A binder for this site on the pyridoxamine 5'-phosphate oxidase N-terminal domain-containing protein from Eubacteriales faces mixed chemistry. Phenylalanines and aliphatic side chains lie beside lysines and polar loops, so covering the nonpolar surface risks stripping water from groups that need hydrogen bonds. None of the binders here has been made or tested, and all structures and outcomes are computed.

Target sequence: MKVLDEKVIDLLTKEPLWWLGTYSNEPNVVPVGFKEVAEDGTLIVGDVFLNHTLKNINENGKIVVTAGGSNGMVAYQIKGTAVHVTEGPYVEKYKKVAETMFKGQVSAKGALIITPEKVIVASPGPKNNMEM

Starting minibinder, 67 residues: SKEYFLELAKEIDEYMKEMAEKYDSKLARKLLKVFREFVEEVKDDPSDEDLKTMILMAFTFMEKLNQ

Backbone model:
């Protein structure tokens, strides 16, 4: 039942940024760096500055996460659904992470909980454009 | 590498300094101070995690300043 295999998890962990694609009337793409892969395979994003991403997620719940290309020729698209939460353990975690990193100057206001549904290879090679 | 880390840190510092001055932003000046303190703490032997942190600080600064 695991949508993300070890290679995808490793890349997601090593990349400093993920890029979040969402839409409603128009597409929106933003980078995020407060991010992790949870033990159960969900993707967590600390919400420090999200704006249009939240509006789009609240409207339809659809998201794509893209990462890769910064070190070597490996990249993935991870399509799924997201919910935005303003309370709970991930929100508290990313408040601490952001506040520690910026010595209290910045904090998180929530988190995205992303459930992966499909992984597509988005890099050159024999598996390009293949669903994993 | 240490050389790549220091060169990138210099570029980020110049960017943050320019933006803090251009927009006369109190938050930008505070974030620049935090960034400089971080670089001073790790510059002698920066790890791969320190490089990731530095990149995150730069993008966080950029996004906060834009919003």
């Amino acid at each position: 039942m695991k949508v993300l295999d070890e290679k995808v998890i490793d890349l997601l962990t090593k990349e400093p940024l993920w890029w979040l694609g969402t839409y409603s009337n128009e597409p929106n793409v933003v980078p995020v760096g407060f991010k992790e892969v949870a033990e159960d395979g969900t993707l967590i994003v600390g919400d420090v500055f999200l704006n249009h991403t939240l509006k789009n997620i609240n409207e339809n719940g659809k998201i794509v996460v893209t990462a890769g290309g910064s070190n070597g020729m490996v990249a993935y698209q991870i399509k799924g659904t997201a919910v935005h939460v303003t309370e709970g353990p991930y929100v508290e975690k990313y408040k601490k992470v952001a506040e520690t990193m910026f010595k209290g100057q910045v904090s998180a206001k929530g988190a995205l909980i992303i459930t992966p549904e499909k992984v597509i290879v988005a890099s050159p090679g024999p598996k390009n454009n293949m669903e994993m | 590498s240490k050389e790549y880390f220091l060169e990138l840190a210099k570029e980020i510092d110049e960017y943050m300094k320019e933006m803090a001055e251009k927009y006369d932003s109190k938050l930008a000046r505070k974030l620049l101070k935090v960034f400089r303190e971080f670089v001073e703490e790790v510059k002698d032997d920066p790890s791969d995690e320190d490089l990731k942190t530095m990149i995150l600080m730069a993008f966080t600064f950029m996004e906060k300043l834009n919003q």

The binder meets the target through its second and third helices and its C-terminal residue. Substitutions always refer to the binder, and target residues are marked as such.

Trial 1 makes Leu56Phe, Met57Ser and Glu63Met in helix 3. Leu56 rests on target Gly33, Phe34 and Met101, Met57 on target Met101 and Phe102, and Glu63 on target Phe49. One would expect this variant to bind more weakly than the starting design. No reliable pose emerges, though crowding at 56 or lost packing at 57 could be responsible.

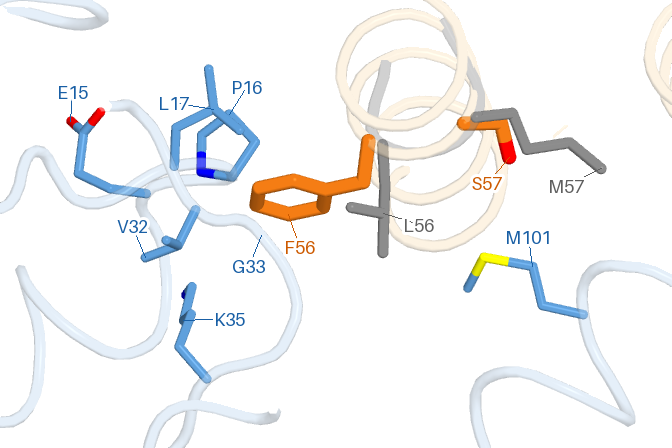
Leu56Phe and Met57Ser are overlaid on the earlier pose near target Gly33 and Met101, with old side chains gray, new ones orange and target residues blue. The close-ups each come from a single predicted structure, whose polar contacts are dashed; the description keeps to bonds found in a majority of the models.

Trial 2 combines Glu41Gln, at a helix 2 position without steady contact, with Glu63Thr beside target Phe49. The predicted effect is to leave affinity about unchanged. Thr63 still touches that ring, suggesting the contact needs no carboxylate, and binder Ile55 picks up target Leu17.

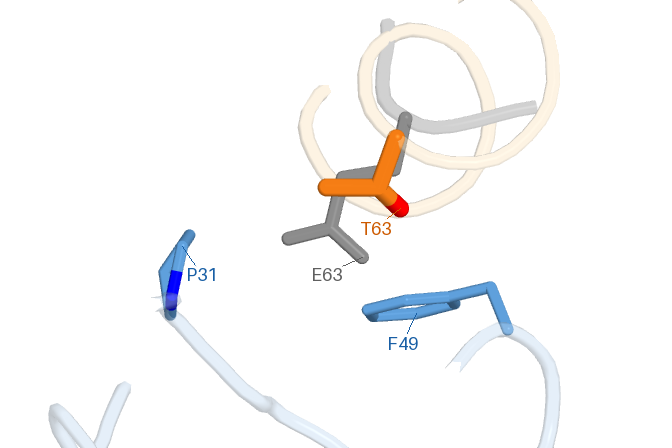
Glu63Thr is shown with target Pro31 and Phe49.

Trial 3 makes Lys30Phe in helix 2 and Thr60Asp in helix 3. The lysine lies against target Gln105, the threonine against target Phe49 and Phe102. The variant's predicted affinity decreases. It cannot be placed with confidence, but burying a carboxylate among aromatic rings is a plausible cost.

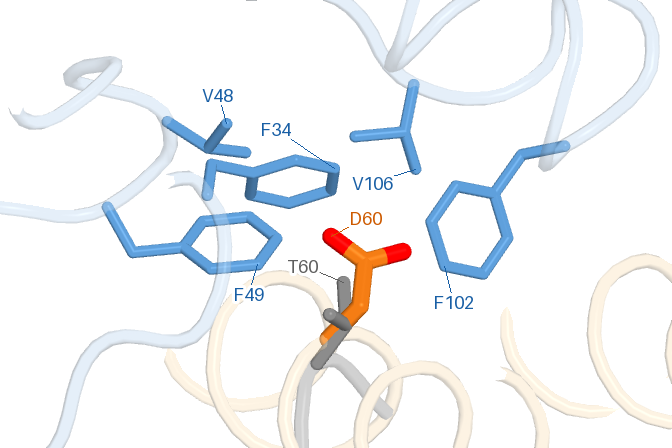
Thr60Asp is overlaid on the earlier pose among target Phe34, Phe49 and Phe102.

Trial 4 pairs Leu56Ile, over target Gly33, Phe34 and Met101, with Gln67Asp, whose glutamine hydrogen-bonds to the backbone of target Phe49. The computed consequence for complex formation is a large gain, and this becomes the running best. Ile56 keeps the same partners, while binder Thr60 adds target Phe34 and Val48. Asp67 hydrogen-bonds to target Asn28 and Thr53 and to the target backbone from Asn51 through Thr53. A carboxylate suits such clustered donors and probably anchors the terminus, although neither substitution is tested alone.

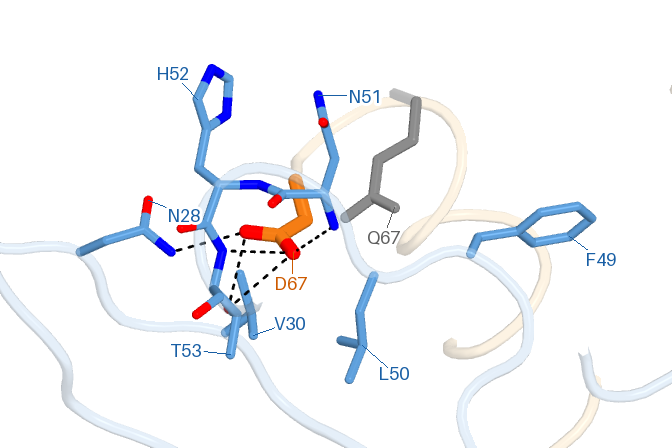
Gln67Asp is shown near target Asn28, Asn51, His52 and Thr53, with the old binder overlaid on the new pose.

Trial 5 makes Lys52Gln and Asn66Trp in helix 3. Lys52 hydrogen-bonds to the backbone of target Lys14 and touches target Pro16, while Asn66 grazes target Val30. Modeling suggests that the binder loses affinity. Trp66 reaches target Trp19 and Pro31, but Gln52 gives up the hydrogen bond, which may outweigh the added packing.

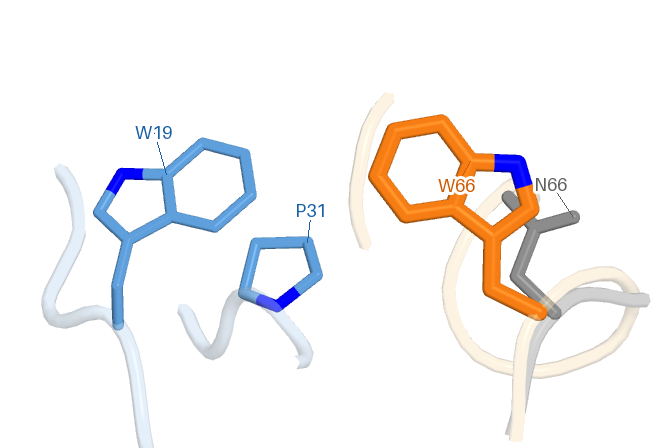
Asn66Trp is shown with target Trp19 and Pro31.

Trial 6 makes only Met62Tyr, at a helix 3 position with no lasting contact. The binder is expected to show about the same affinity as the running best. Tyr62 meets target Pro31, but binder Leu31 loses target Val106 and binder Asp67 loses one hydrogen bond, so the changes may cancel.

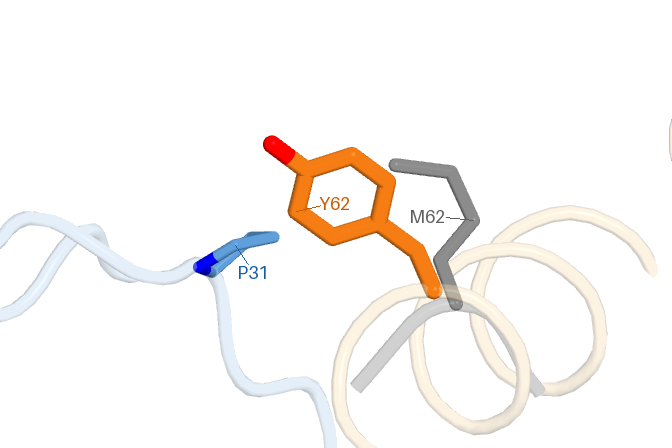
Met62Tyr is shown beside target Pro31.

Trial 7 makes Glu63Asp. The glutamate touches target Phe49 and Leu50, hydrogen-bonds to their backbone and sits near target Asp47. One would expect tighter binding, and the substitution is carried forward. Asp63 shifts to target Pro31, and binder Leu27, Leu31 and Phe59 gain nonpolar contacts. The shorter side chain may ease charge repulsion in this pose, although removing the charge in trial 2, on a different background, brings no gain.

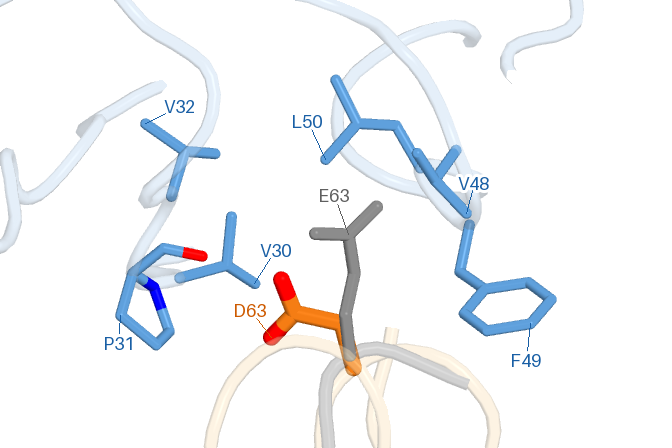
Glu63Asp is shown with target Pro31, Phe49 and Leu50.

Trial 8 makes Leu31Met, Phe59Ser and Lys64Glu. Leu31 touches target Phe49 and Phe102, Phe59 covers target Leu17, Trp19 and Pro31, and Lys64 lies along target Phe49. Together they leave predicted affinity roughly where it is. Met31 adds target Val106, Ser59 loses the tryptophan, and Glu64 keeps its partner. Neither the ring at 59 nor the positive charge at 64 seems essential.

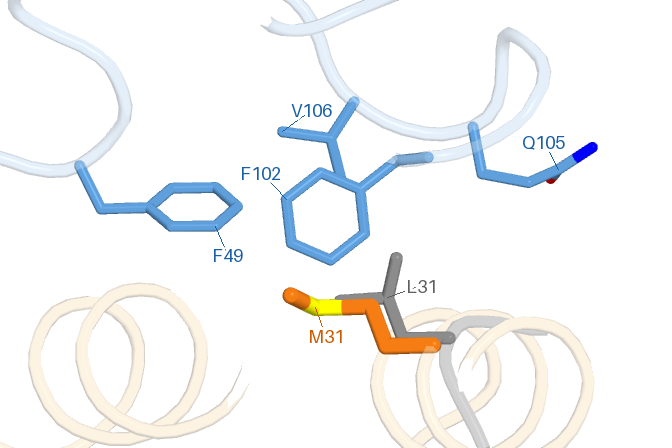
Leu31Met is shown with target Phe49, Phe102 and Val106.

Trial 9 makes Thr53Ile, where the binder's threonine just reaches target Met101, along with Phe59Val and Lys64Arg at the contacts just described. The variant's modelled affinity is maintained. Ile53 settles against the methionine, Val59 touches target Leu17, Pro31 and Val32, and Arg64 stays on target Phe49, again suggesting tolerant positions.

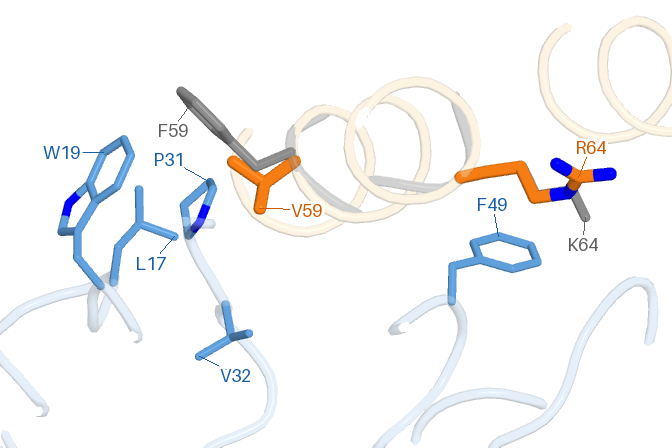
Phe59Val and Lys64Arg are shown with target Leu17, Pro31, Val32 and Phe49.

Trial 10 makes Glu37Tyr, Lys52Arg and Ile56Gln. Glu37 forms a salt bridge with target Lys103, Lys52 bonds to the backbone of target Lys14, and Ile56 covers target Gly33, Phe34 and Met101. The computed consequence for binding is a large loss. No dependable pose results, but removing the salt bridge and putting an amide on nonpolar surface are both likely costs.

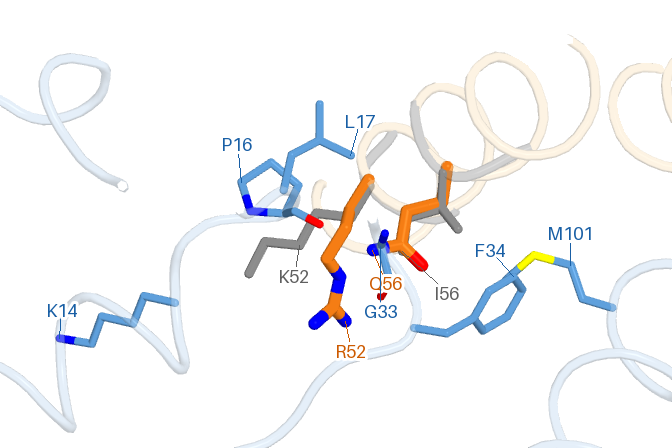
Ile56Gln and Lys52Arg are overlaid on the earlier pose near target Lys14, Phe34 and Met101.

Trial 11 makes Leu27Ser, Lys30Trp and Ile56His. Leu27 touches target Phe49 and Val106, Lys30 target Gln105, and Ile56 the patch around target Phe34. Modeling suggests that the binder loses much affinity. Trp30 and His56 hydrogen-bond to the backbones of target Phe102 and Phe34 respectively, but Ser27 disengages and binder Thr60 loses target Phe34 and Val48. The new bonds apparently cannot repay the lost packing.

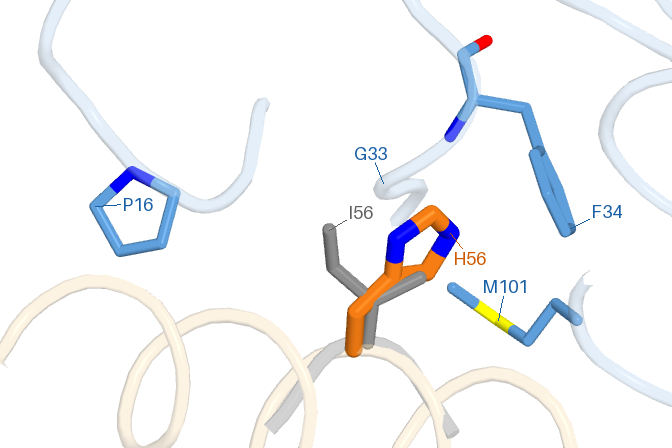
Ile56His is shown with target Gly33, Phe34 and Met101.

Trial 12 makes Leu31Met, Ile55Tyr and Ile56Val, at residues whose partners include target Phe102, Leu17 and Phe34 respectively. The binder is expected to stay level in affinity with the running best. Met31 again adds target Val106, Tyr55 moves to target Pro16, and Val56 keeps the isoleucine's contacts, perhaps because both are nonpolar and beta-branched.

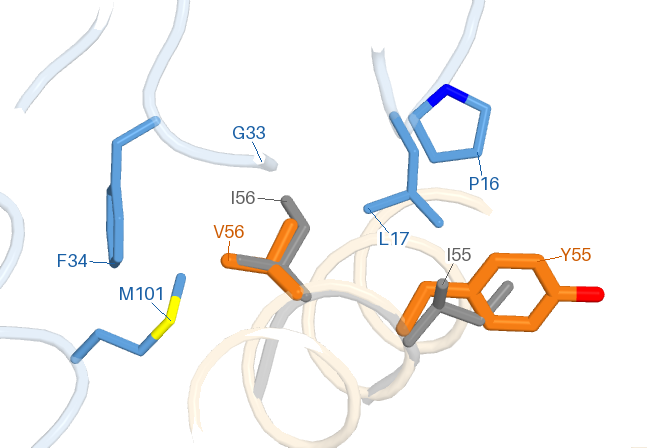
Ile56Val and Ile55Tyr are shown with target Pro16, Leu17, Phe34 and Met101.

Trial 13 combines Lys52Leu, beside target Lys14 and Pro16, with Ile56Leu, restoring the starting residue over target Phe34. One would expect far weaker binding than the running best. The variant finds no trustworthy pose. Leucine's side chain cannot make the hydrogen bond at 52 and lacks beta-branching at 56, and either could matter.

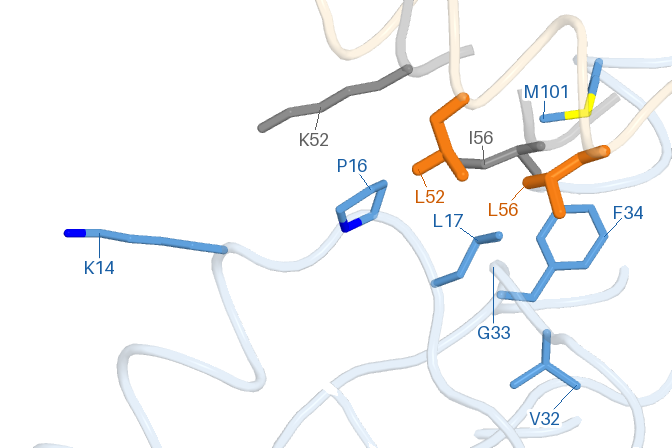
Ile56Leu and Lys52Leu are shown with target Lys14, Pro16, Phe34 and Met101.

Trial 14 makes Leu31Ile, Thr60Tyr and Asp67Gln. Leu31 and Thr60 both touch target Phe49 and Phe102, while Asp67 holds the polar site around target Asn51. These substitutions sharply lower predicted affinity. Tyr60 bonds to the backbone of target Gly33 and Phe34, but Ile31 loses target Phe49 and Gln67 forfeits the whole terminal network, plausibly the main cost.

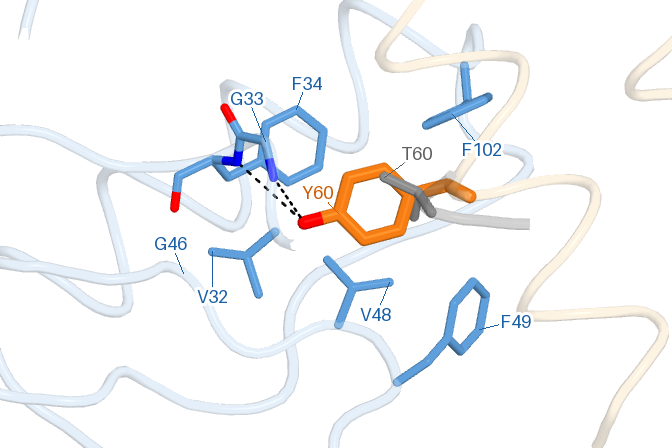
Thr60Tyr is shown with target Gly33, Phe34, Phe49 and Phe102.

Trial 15 makes Tyr4Arg in helix 1, Arg29Phe in helix 2 and Asp63Asn. Of the old residues only Asp63 steadily touches the target, at Pro31. The variant's predicted affinity increases, and all three are carried forward. Asn63 hydrogen-bonds to that proline's backbone, as an amide can and a carboxylate cannot. This is a likely contributor, though Arg4 and Phe29, still without contacts, may act indirectly.

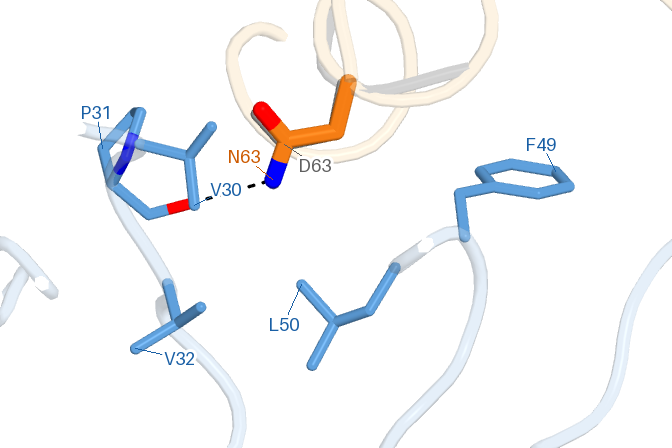
Asp63Asn is shown with target Val30, Pro31 and Val32.

Trial 16 makes Leu27His, Asn63Gly and Asp67Phe, replacing residues that respectively touch target Phe49 and Val106, bond to target Pro31 and form the terminal network. The computed consequence for complex formation is a loss. His27 bonds to the backbone of target Gln105, and Gly63 only brushes target Phe49. Phe67 lies on target Val30, Pro31 and Phe49 and keeps a main-chain bond to target Asn51, probably too little to replace the lost polar contacts.

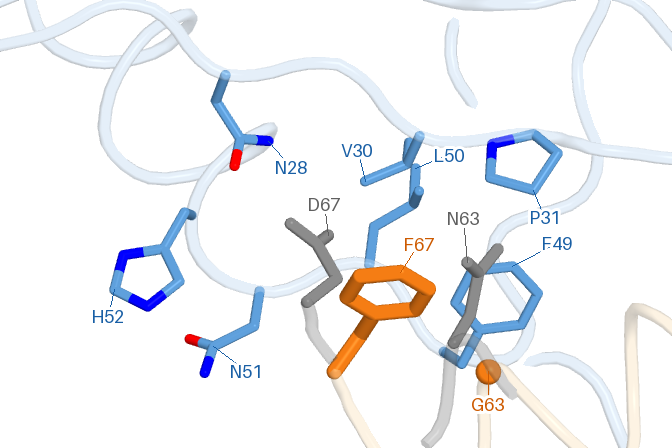
Asp67Phe and Asn63Gly are shown with target Val30, Pro31, Phe49 and Asn51.

Trial 17 makes Glu18Ser in helix 1 with Met62Tyr and Leu65Phe in helix 3. Met62 by now touches target Pro31, while the others have no steady partner. Modeling suggests that the binder gains affinity, and it becomes the running best. Tyr62 keeps the proline, and Ser18 and Phe65 remain out of contact. The contacts do not explain the gain, and Met62Tyr alone is neutral in trial 6.

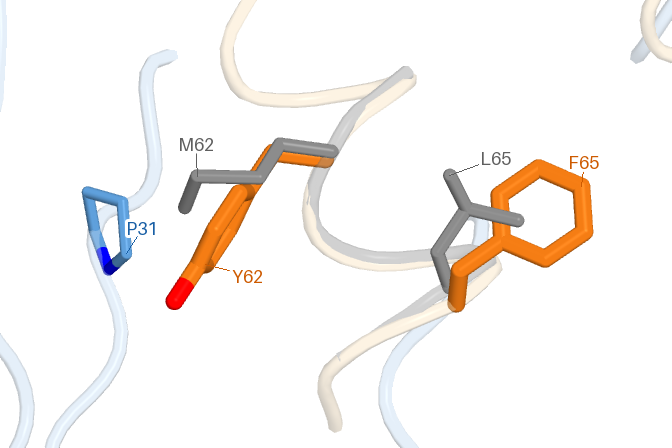
Met62Tyr and Leu65Phe are shown with target Pro31.

Trial 18 makes only Lys30Tyr, where the lysine lies against target Gln105. The binder is expected to show a large loss in affinity relative to the running best. Tyr30 keeps that contact, but binder Glu41 loses a salt bridge with target Lys103 and binder Thr53 leaves target Met101. The ring may disturb how the helices sit, consistent with the other variants carrying an aromatic residue here.

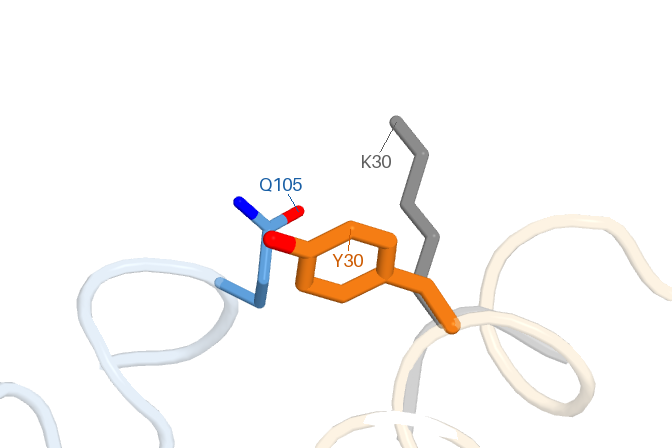
Lys30Tyr is shown beside target Gln105.

The best design overall comes from trial 17 and is predicted to bind far better than the start. It carries Tyr4Arg, Glu18Ser, Arg29Phe, Leu56Ile, Met62Tyr, Glu63Asn (by way of aspartate), Leu65Phe and Gln67Asp.

Final sequence: SKERFLELAKEIDEYMKSMAEKYDSKLAFKLLKVFREFVEEVKDDPSDEDLKTMIIMAFTFYNKFND

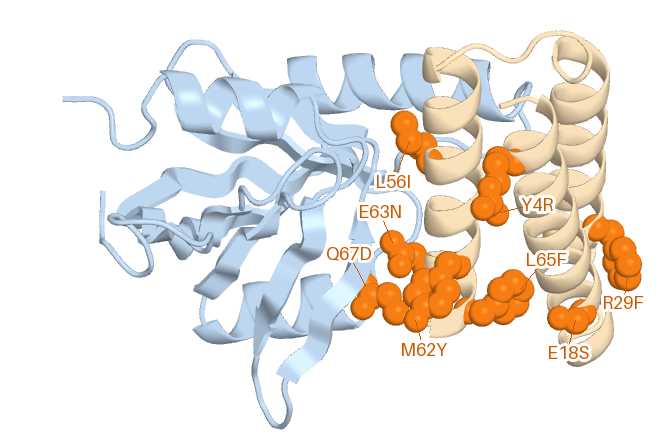
The final complex is shown with the target pale blue, the binder pale orange and side chains that differ from the start as orange spheres.

The predictions favor a compact nonpolar center with polar anchors at its edges. On the binder, that means isoleucine or valine at 56 and threonine at 60 over target Phe34, with Leu27, Leu31, Val34 and Met57 covering the surface around target Phe49, Met101 and Phe102. They favor aspartate at 67 for the donors around target Asn51, and asparagine at 63 for the backbone of target Pro31. The best design also pairs binder Glu37 and Glu41 with target Lys103. Binder positions 53, 55, 59 and 64 appear tolerant, and 31 accepts methionine.

The predictions disfavor an aromatic residue at 30, shown in isolation only for tyrosine. On the weaker evidence of combined substitutions, they also disfavor polar residues at 27, polar or bulky ones or leucine at 56, aspartate or tyrosine at 60, and replacing Asp67. Lys52 seems worth keeping too, although it is not among the final design's steady contacts.